The target is a thioesterase domain-containing protein from Bacillota.

Target sequence: MSTLEEIKNNRIQQNRFMTYNFIELSTLEQDRAECRLTLRTESTNPYGMLHGGALYTLADCATGSAAHSDGRTYVTQNSSMSFLANIKEGTAVAVAAVVHRGRKTCLVNVNITNEATGKLLATGSFTFFCTSKE

Starting minibinder: SSPAQRAAENARAQAFFKQNIQAIRDGAQTTEDGKLREQLEQLLKKFLAIDADKITQDEMLNFLDGLADKEFDALLRALQ

Co-folded model of the target and the binder:
């Protein structure tokens, strides 16, 4: 695995939970990823807004993709999310940025915004353990 | 990030570090693999040398990144 495009394609192919939840990995760069989730019935809570679990999955997909951008493998070890607002239509965009990348750990922050307005919907912090063998 | 966010991050790191200590201790006491037990006992000494009540998120990440591959593999096994 040597190019960001190859890493992106492998993430899409191998992360079936992302596809199952209708989450698109739209951008993968070194230490940065963007994922998108357009609101649909399967992703909504009883109030017609994005389910908190859908937002968490969106964040996990984005942060995991950003962590994998160095070509190594990772598992989520710890995370937290704050849910600040929601939408009843349109698309949520998660942008993840690596803030620490070490030999064994990778810390990734994520913001989820309303695509149409830019309003912050959720924010989170994910710590990954590198599982690659040297 | 805000000062409140950083304090929350450090509190989570402290809790996670303490959970690591407990997992390592439990693994060393229960494993039937003598090599793993020895690795976990040595790893426990490294973890206990650090004040878990005062570690920051950055210090925890740097500590984990400094572990040898076999030490980190032993930690992963203990956390399963």
């Amino acid at each position: 695995m040597s190019t960001l495009e190859e890493i992106k394609n492998n993430r899409i192919q191998q992360n079936r939970f992302m596809t199952y939840n209708f989450i698109e990995l739209s951008t993968l760069e070194q230490d940065r990823a963007e994922c998108r989730l357009t609101l649909r019935t399967e992703s909504t809570n009883p109030y017609g807004m994005l389910h908190g679990g859908a937002l968490y999955t969106l964040a996990d997909c984005a942060t995991g993709s950003a962590a994998h951008s160095d070509g190594r493998t990772y598992v989520t070890q710890n995370s937290s999310m704050s849910f600040l607002a929601n939408i009843k239509e349109g698309t949520a965009v998660a942008v993840a940025a690596v803030v620490h990348r070490g030999r064994k750990t990778c810390l990734v922050n994520v913001n989820i915004t309303n695509e149409a307005t830019g309003k912050l919907l959720a924010t989170g912090s994910f710590t990954f353990f590198c599982t690659s063998k040297e | 990030s805000s000062p409140a966010q950083r304090a929350a991050e450090n509190a989570r790191a402290q809790a996670f570090f303490k959970q690591n200590i407990q997992a390592i201790r439990d693994g060393a006491q229960t494993t039937e693999d003598g090599k793993l037990r020895e690795q976990l006992e040595q790893l426990l000494k490294k973890f206990l040398a650090i004040d878990a009540d005062k570690i920051t998120q950055d210090e925890m990440l740097n500590f984990l990144d400094g572990l040898a591959d076999k030490e980190f593999d032993a930690l992963l096994r203990a956390l399963q």

All structures and outcomes here come from computation, and none reflects a measured affinity.

## Trial 1: positions 12 and 65

What happens when the binder's Arg12 changes to His in helix 1 and Asp65 to Gln in helix 3? The variant is a far poorer predicted binder than the starting design, which remains the reference. Arg12 hydrogen-bonds to target Ser80, while Asp65 bonds to target His100, Thr105 and the backbone from Arg103 to Thr105. The variant cannot be placed reliably, perhaps because neutral, longer Gln disrupts that network.

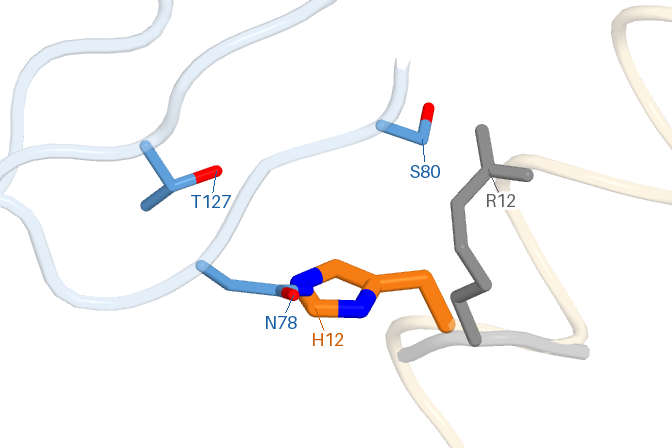
Arg12 to His, overlaid on the reference pose near target Asn78, Ser80 and Thr127, with the old side chain gray, the new orange and the target blue. Dashes in these pictures mark polar contacts in a single prediction; a bond that most other predictions lack is treated as absent in the text.

## Trial 2: positions 16 and 20

How do Phe16 to Leu and Asn20 to Leu, both in helix 1, fare? The pair comes out ahead in the prediction and becomes the reference. Phe16 rested against target Gln77 and Phe129, whereas Leu16 only grazes Gln77 and Asn78. Leu20 brushes target Gln77 and Phe129, where Asn had no lasting contact, and Arg12 loses its hydrogen bond. These contacts do not readily explain the gain.

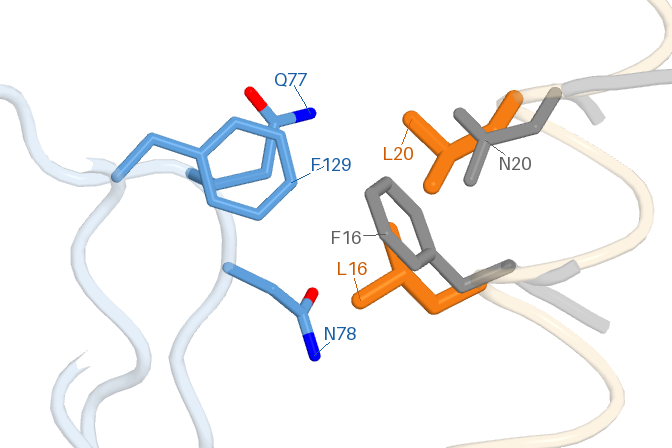
Phe16 to Leu and Asn20 to Leu, with target Gln77, Asn78 and Phe129.

## Trial 3: positions 65 and 79

What about Asp65 to Trp, with Leu79 to Val in helix 4? Predicted binding is much weaker, and no dependable pose emerges. Trp lacks the carboxylate that accepts hydrogen bonds from the target loop, and shorter Val may not reach target Phe129 as Leu79 does.

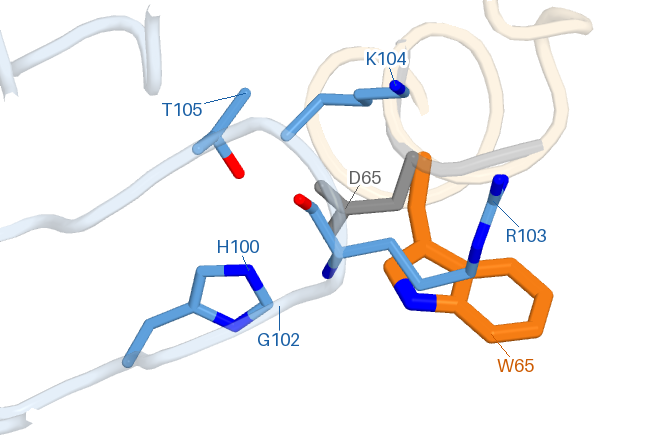
Asp65 to Trp, overlaid on the reference pose near target His100 and Gly102 to Thr105.

## Trial 4: positions 12 and 76

Where do Arg12 to Leu and, in helix 4, Leu76 to Val leave the design? It falls far behind in the prediction. Position 12 trades a faint touch on target Ser80 for one on Asn78. Leu76 lies against target Phe129 and Thr131, but Val merely skims Phe129, so lost hydrophobic contact is a plausible cause.

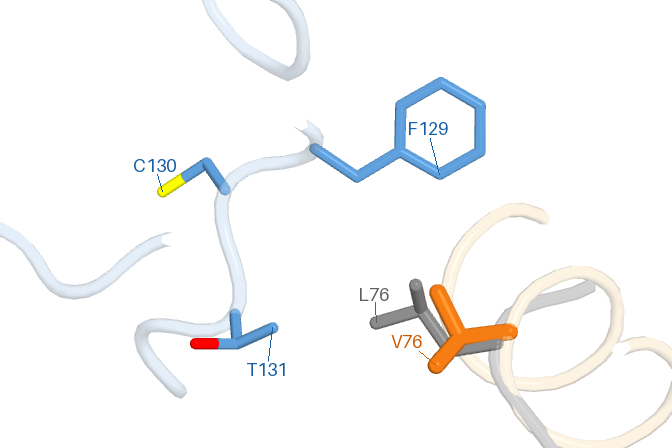
Leu76 to Val, with target Phe129, Cys130 and Thr131.

## Trial 5: positions 61 and 76

What follows from Leu61 to Tyr in helix 3 and Leu76 to Ile? The result is a much poorer predicted binder. Tyr keeps Leu61's contacts with target His100, Thr105 and Leu107 and adds a hydrogen bond to Thr127. Ile76 retains target Phe129 but loses Thr131. Burying a hydroxyl or branching closer to the backbone could each be costly.

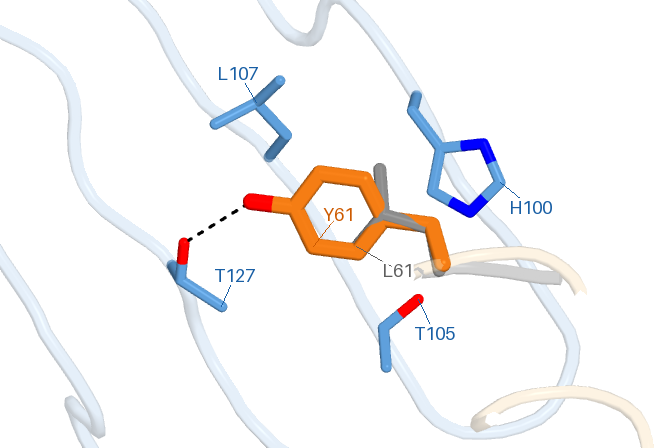
Leu61 to Tyr, with target His100, Thr105, Leu107 and Thr127.

## Trial 6: positions 12 and 69

How does the design respond to Arg12 to Lys and, in helix 4, Asp69 to Tyr? It is predicted to bind more weakly. Lys12 finds hydrogen bonds to target Ser125. Tyr69 leans on target Lys133 but gives up Asp's salt bridges to Arg103 and Lys104, and nearby backbone bonds rearrange. The lost charge pairing probably outweighs the additions.

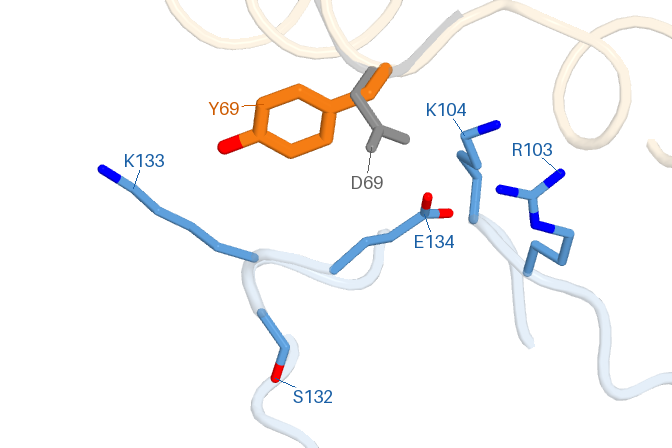
Asp69 to Tyr, with target Arg103, Lys104 and Ser132 to Glu134.

## Trial 7: positions 67 and 72

What do Leu67 to Trp, in the loop before helix 4, and Phe72 to Asp, within that helix, do? Predicted binding drops sharply, leaving the pose uncertain. In the reference, Leu67 bonds through its backbone to target Arg103, and Phe72 sits against target Lys104 and Phe129. A charged Asp likely suits that aromatic neighbor poorly, though Trp may also interfere.

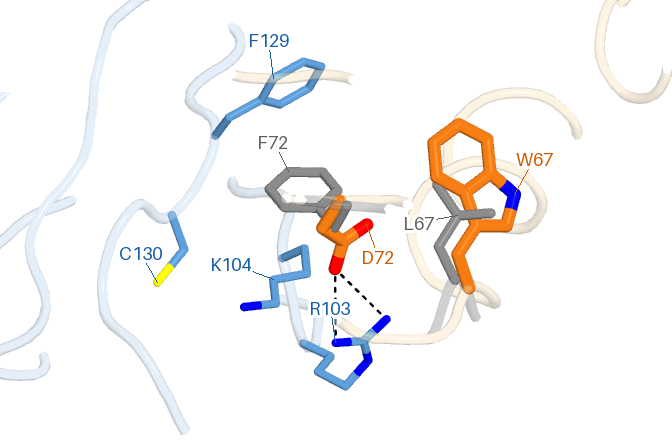
Phe72 to Asp and Leu67 to Trp, with target Arg103, Lys104, Phe129 and Cys130.

## Trial 8: positions 65 and 73

How does Asp65 to Trp fare alongside Asp73 to Trp in helix 4? This variant comes out far behind in the prediction, without a trustworthy pose. It removes the carboxylates behind both Asp65's hydrogen bonds and Asp73's salt bridge to target Lys133, presumably leaving those polar target groups short of partners.

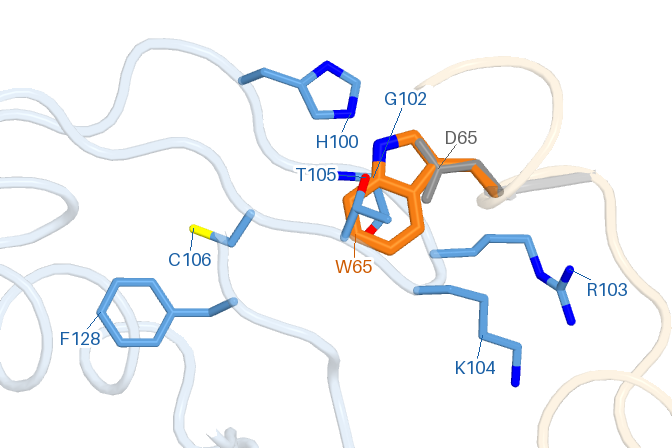
Asp65 to Trp, overlaid on the reference pose near target His100, Gly102 to Cys106 and Phe128.

## Trial 9: positions 65 and 72

What if Asp65 goes to Tyr and Phe72 to Gln? The design is predicted to bind far more weakly, and its placement is unresolved. A bulky ring replaces the small acid at the target loop, while a polar amide replaces the ring beside target Phe129. Either mismatch could be responsible.

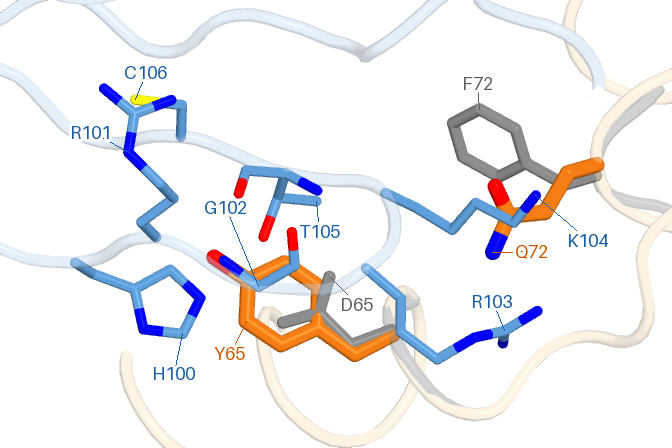
Asp65 to Tyr and Phe72 to Gln, overlaid on the reference pose near target His100 to Cys106.

## Trial 10: positions 61 and 69

What comes of Leu61 to Ile with Asp69 to Leu? They make a far poorer predicted binder with no reliable pose. Ile keeps position 61 hydrophobic, but Leu69 cannot form salt bridges with target Arg103 and Lys104. As in trial 6, the missing charge is a likely contributor.

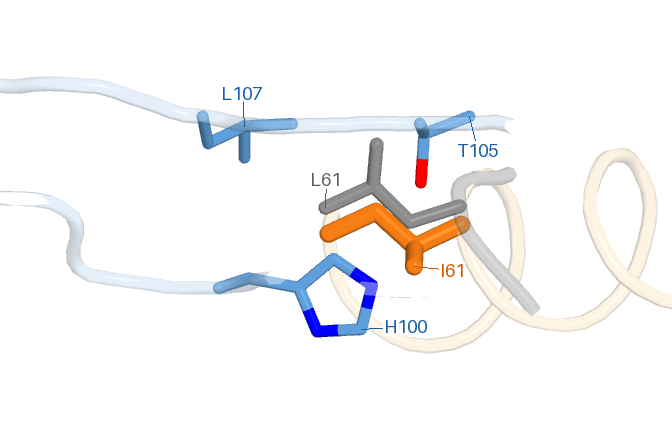
Leu61 to Ile, with target His100, Thr105 and Leu107.

## Trial 11: positions 42 and 61

How do Gln42 to Glu in helix 2 and Leu61 to His compare with the reference? They come out behind in the prediction. Neither residue at 42 steadily touches the target. His61 gains a hydrogen bond to target Thr105 and contact with Thr127, but leaves Leu107, while Asp65 loses its bond to the target's Arg103 backbone and its snug fit against Thr105. A polar ring here may unsettle the neighboring network.

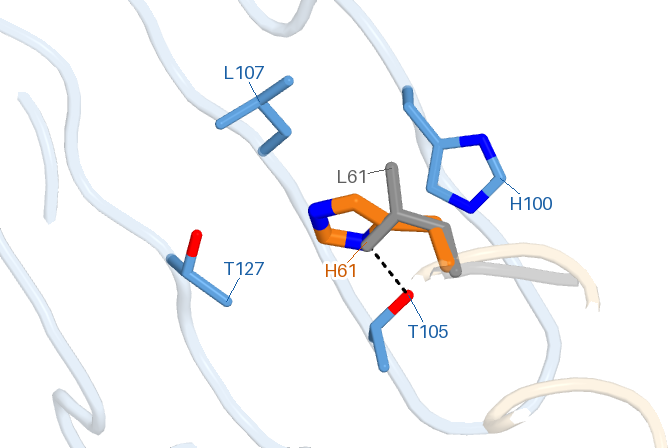
Leu61 to His, with target His100, Thr105, Leu107 and Thr127.

## Trial 12: positions 61 and 63

And Leu61 to Phe with Phe63 to Tyr, both in helix 3? Predicted binding is about the same, so the reference stays. Phe61 preserves Leu's contacts and extends to target Thr127, while position 63 has no lasting target contact either way. The site apparently has room for a nonpolar ring.

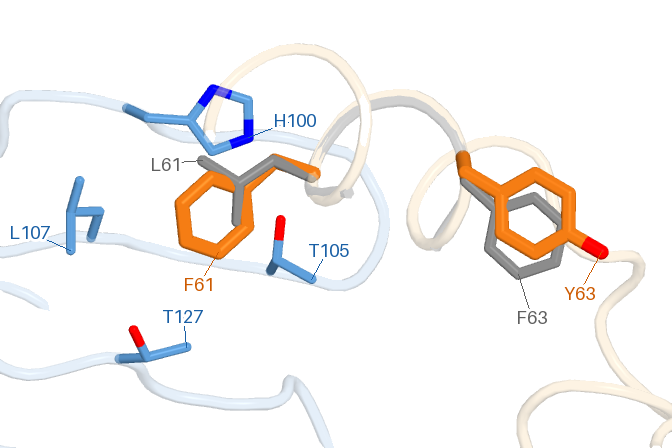
Leu61 to Phe and Phe63 to Tyr, with target His100, Thr105, Leu107 and Thr127.

## Trial 13: positions 72 and 76

What is the effect of Phe72 to Ile with Leu76 to Val? The variant is predicted to bind much more weakly. Ile72 keeps target Lys104 but loses Phe129, and Val76 swaps target Thr131 for Val75. New contacts from binder Leu16 and Asp69 seem unable to offset the thinner cover over target Phe129.

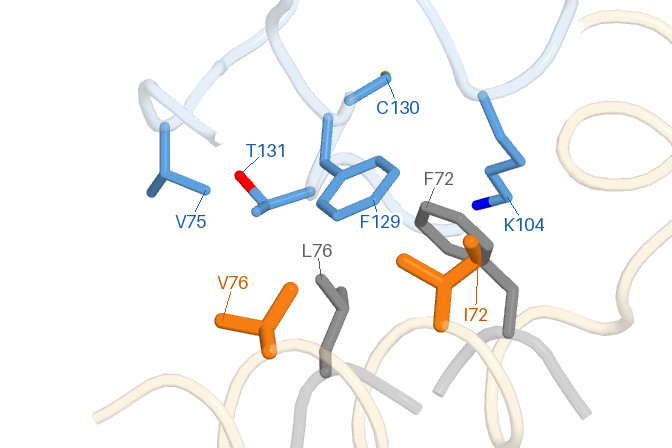
Leu76 to Val and Phe72 to Ile, with target Val75, Lys104 and Phe129 to Thr131.

## Trial 14: positions 20 and 72

Where does Leu20 to Lys with Phe72 to Ala land? It lands far behind in the prediction. Lys20 hydrogen-bonds to target Gln77, and Ala72 still touches target Lys104 and Phe129, but binder Leu79 loses Phe129. A methyl group probably cannot fill the space the ring occupied.

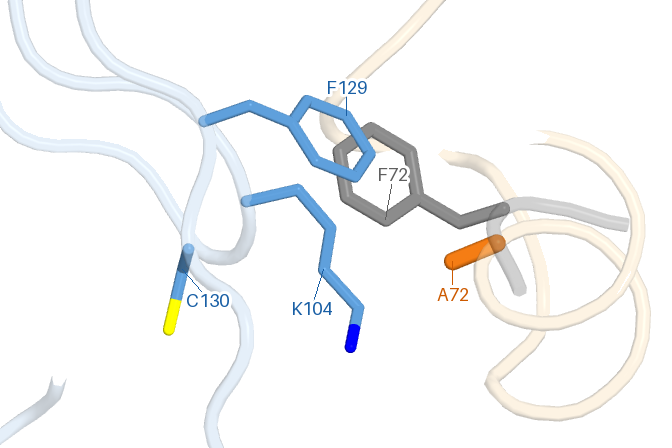
Phe72 to Ala, with target Lys104, Phe129 and Cys130.

## Trial 15: positions 64 and 72

What happens with Leu64 to Gln in helix 3 and Phe72 to Val? This is a far poorer predicted binder. Gln64 keeps Leu's contacts with target Thr105 and Phe129 and adds a hydrogen bond to Gln77. Val72 retains Phe's partners, yet Leu79 again loses target Phe129, suggesting that a smaller residue at 72 alters how helix 4 sits.

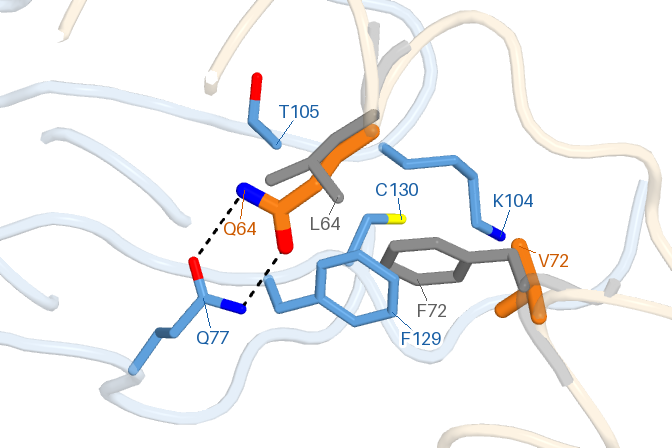
Leu64 to Gln and Phe72 to Val, with target Gln77, Lys104, Thr105, Phe129 and Cys130.

## Trial 16: positions 72 and 73

How about Phe72 to Ser with Asp73 to Glu? Predicted binding is much weaker. Ser72 adds a hydrogen bond to target Lys104, but Glu73 loses the salt bridge to target Lys133, and Leu79 slips off Phe129. A polar bond seems a poor exchange for aromatic bulk.

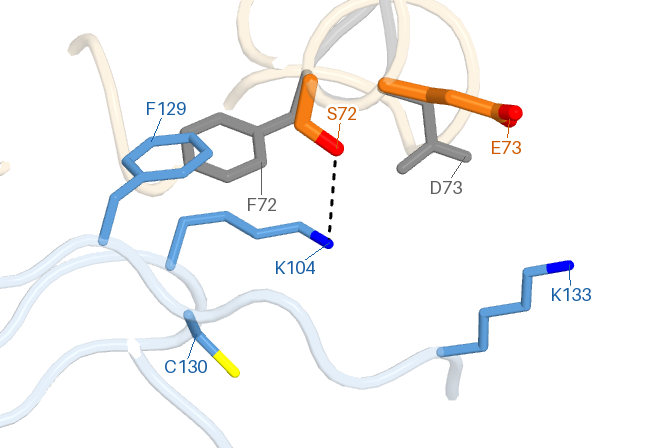
Phe72 to Ser and Asp73 to Glu, with target Lys104, Phe129, Cys130 and Lys133.

## Trial 17: positions 16 and 65

What do Leu16 to Gln and Asp65 to Ser bring? The design trails far behind in the prediction and cannot be positioned with confidence. Leu16 had only light contact with target Gln77 and Asn78, so suspicion falls on Ser65. Small size and polarity may not replace Asp's charge and geometry at the target loop.

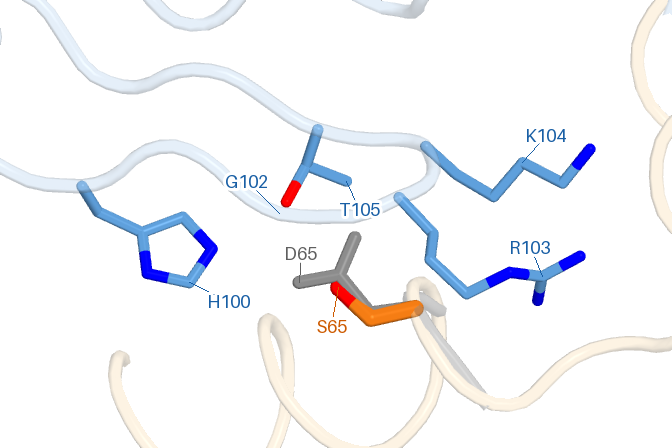
Asp65 to Ser, overlaid on the reference pose near target His100 and Gly102 to Thr105.

## Trial 18: positions 61 and 69

How do Leu61 to Val and Asp69 to Glu perform? The prediction is essentially unchanged, and the reference stands. Val61 loses target Thr105 but holds His100 and Leu107. Glu69 preserves the salt bridges to target Arg103 and Lys104, despite touching the like-charged Glu134. Charge appears to matter more than length at 69.

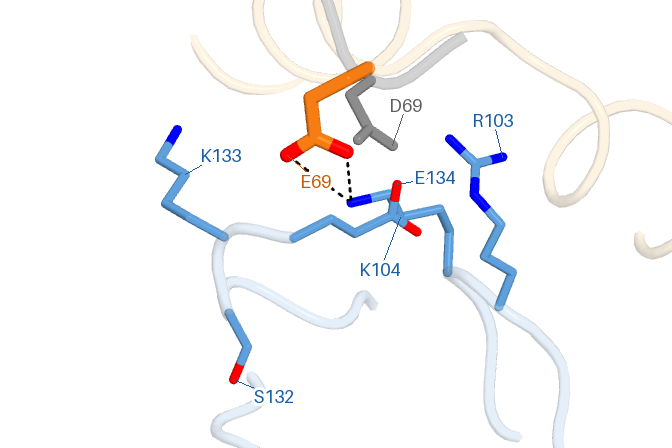
Asp69 to Glu, with target Arg103, Lys104 and Ser132 to Glu134.

## Trial 19: positions 16 and 67

What results from Leu16 to Phe with Leu67 to Met? The variant is predicted to bind more tightly and becomes the reference. The restored Phe16 nestles against target Gln77, Asn78 and Phe129, where Leu made only glancing contacts, and Arg12 regains its bond to target Ser80. Met67 keeps the backbone bond to target Arg103. The ring's fuller contact may help, though neither mutation is tested alone.

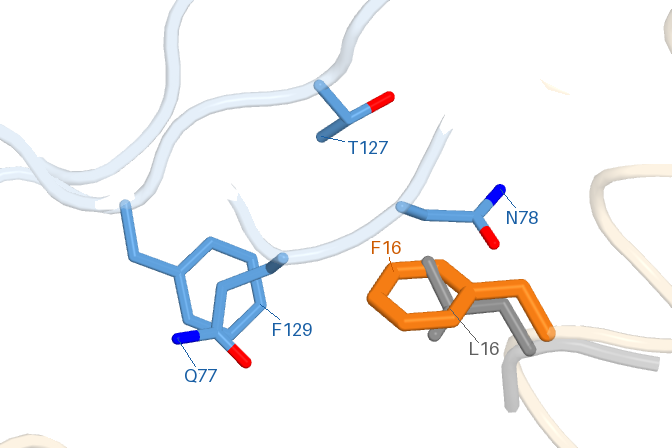
Leu16 to Phe, with target Gln77, Asn78, Thr127 and Phe129.

## What the predictions favor

The best design comes from trial 19 and is a far better predicted binder than the start. With Phe16 restored, it differs only by Asn20 to Leu and Leu67 to Met.

Final sequence: SSPAQRAAENARAQAFFKQLIQAIRDGAQTTEDGKLREQLEQLLKKFLAIDADKITQDEMLNFLDGMADKEFDALLRALQ

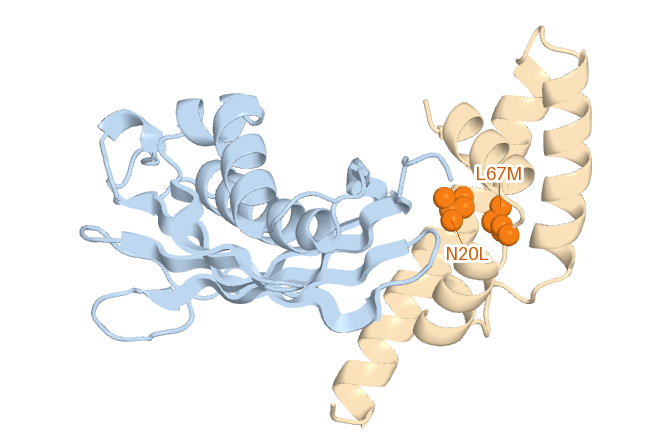
The final complex, with the target pale blue, the binder pale orange and side chains that differ from the start as orange spheres.

Because mutations come in pairs, lessons about single positions are inferences. The predictions favor a hydrophobic cluster around target Phe129, built from binder Phe16, Leu20, Leu64, Phe72, Leu76 and Leu79. Position 61 suits a nonpolar side chain against target His100 and Leu107, with Leu, Phe and Val faring similarly.

Along the target's Gly102 to Lys104 loop and its flanking strands, they favor Asp65 as the hydrogen-bond anchor and Asp or Glu at 69 facing Arg103 and Lys104. At the edges, binder Arg12 bonds to target Ser80, and binder Asp73 pairs with target Lys133.

The changes to avoid are replacing Asp65, shrinking Phe72, putting Val or Ile at 76, removing the charge at 69, and trading hydrophobic contact for an extra hydrogen bond.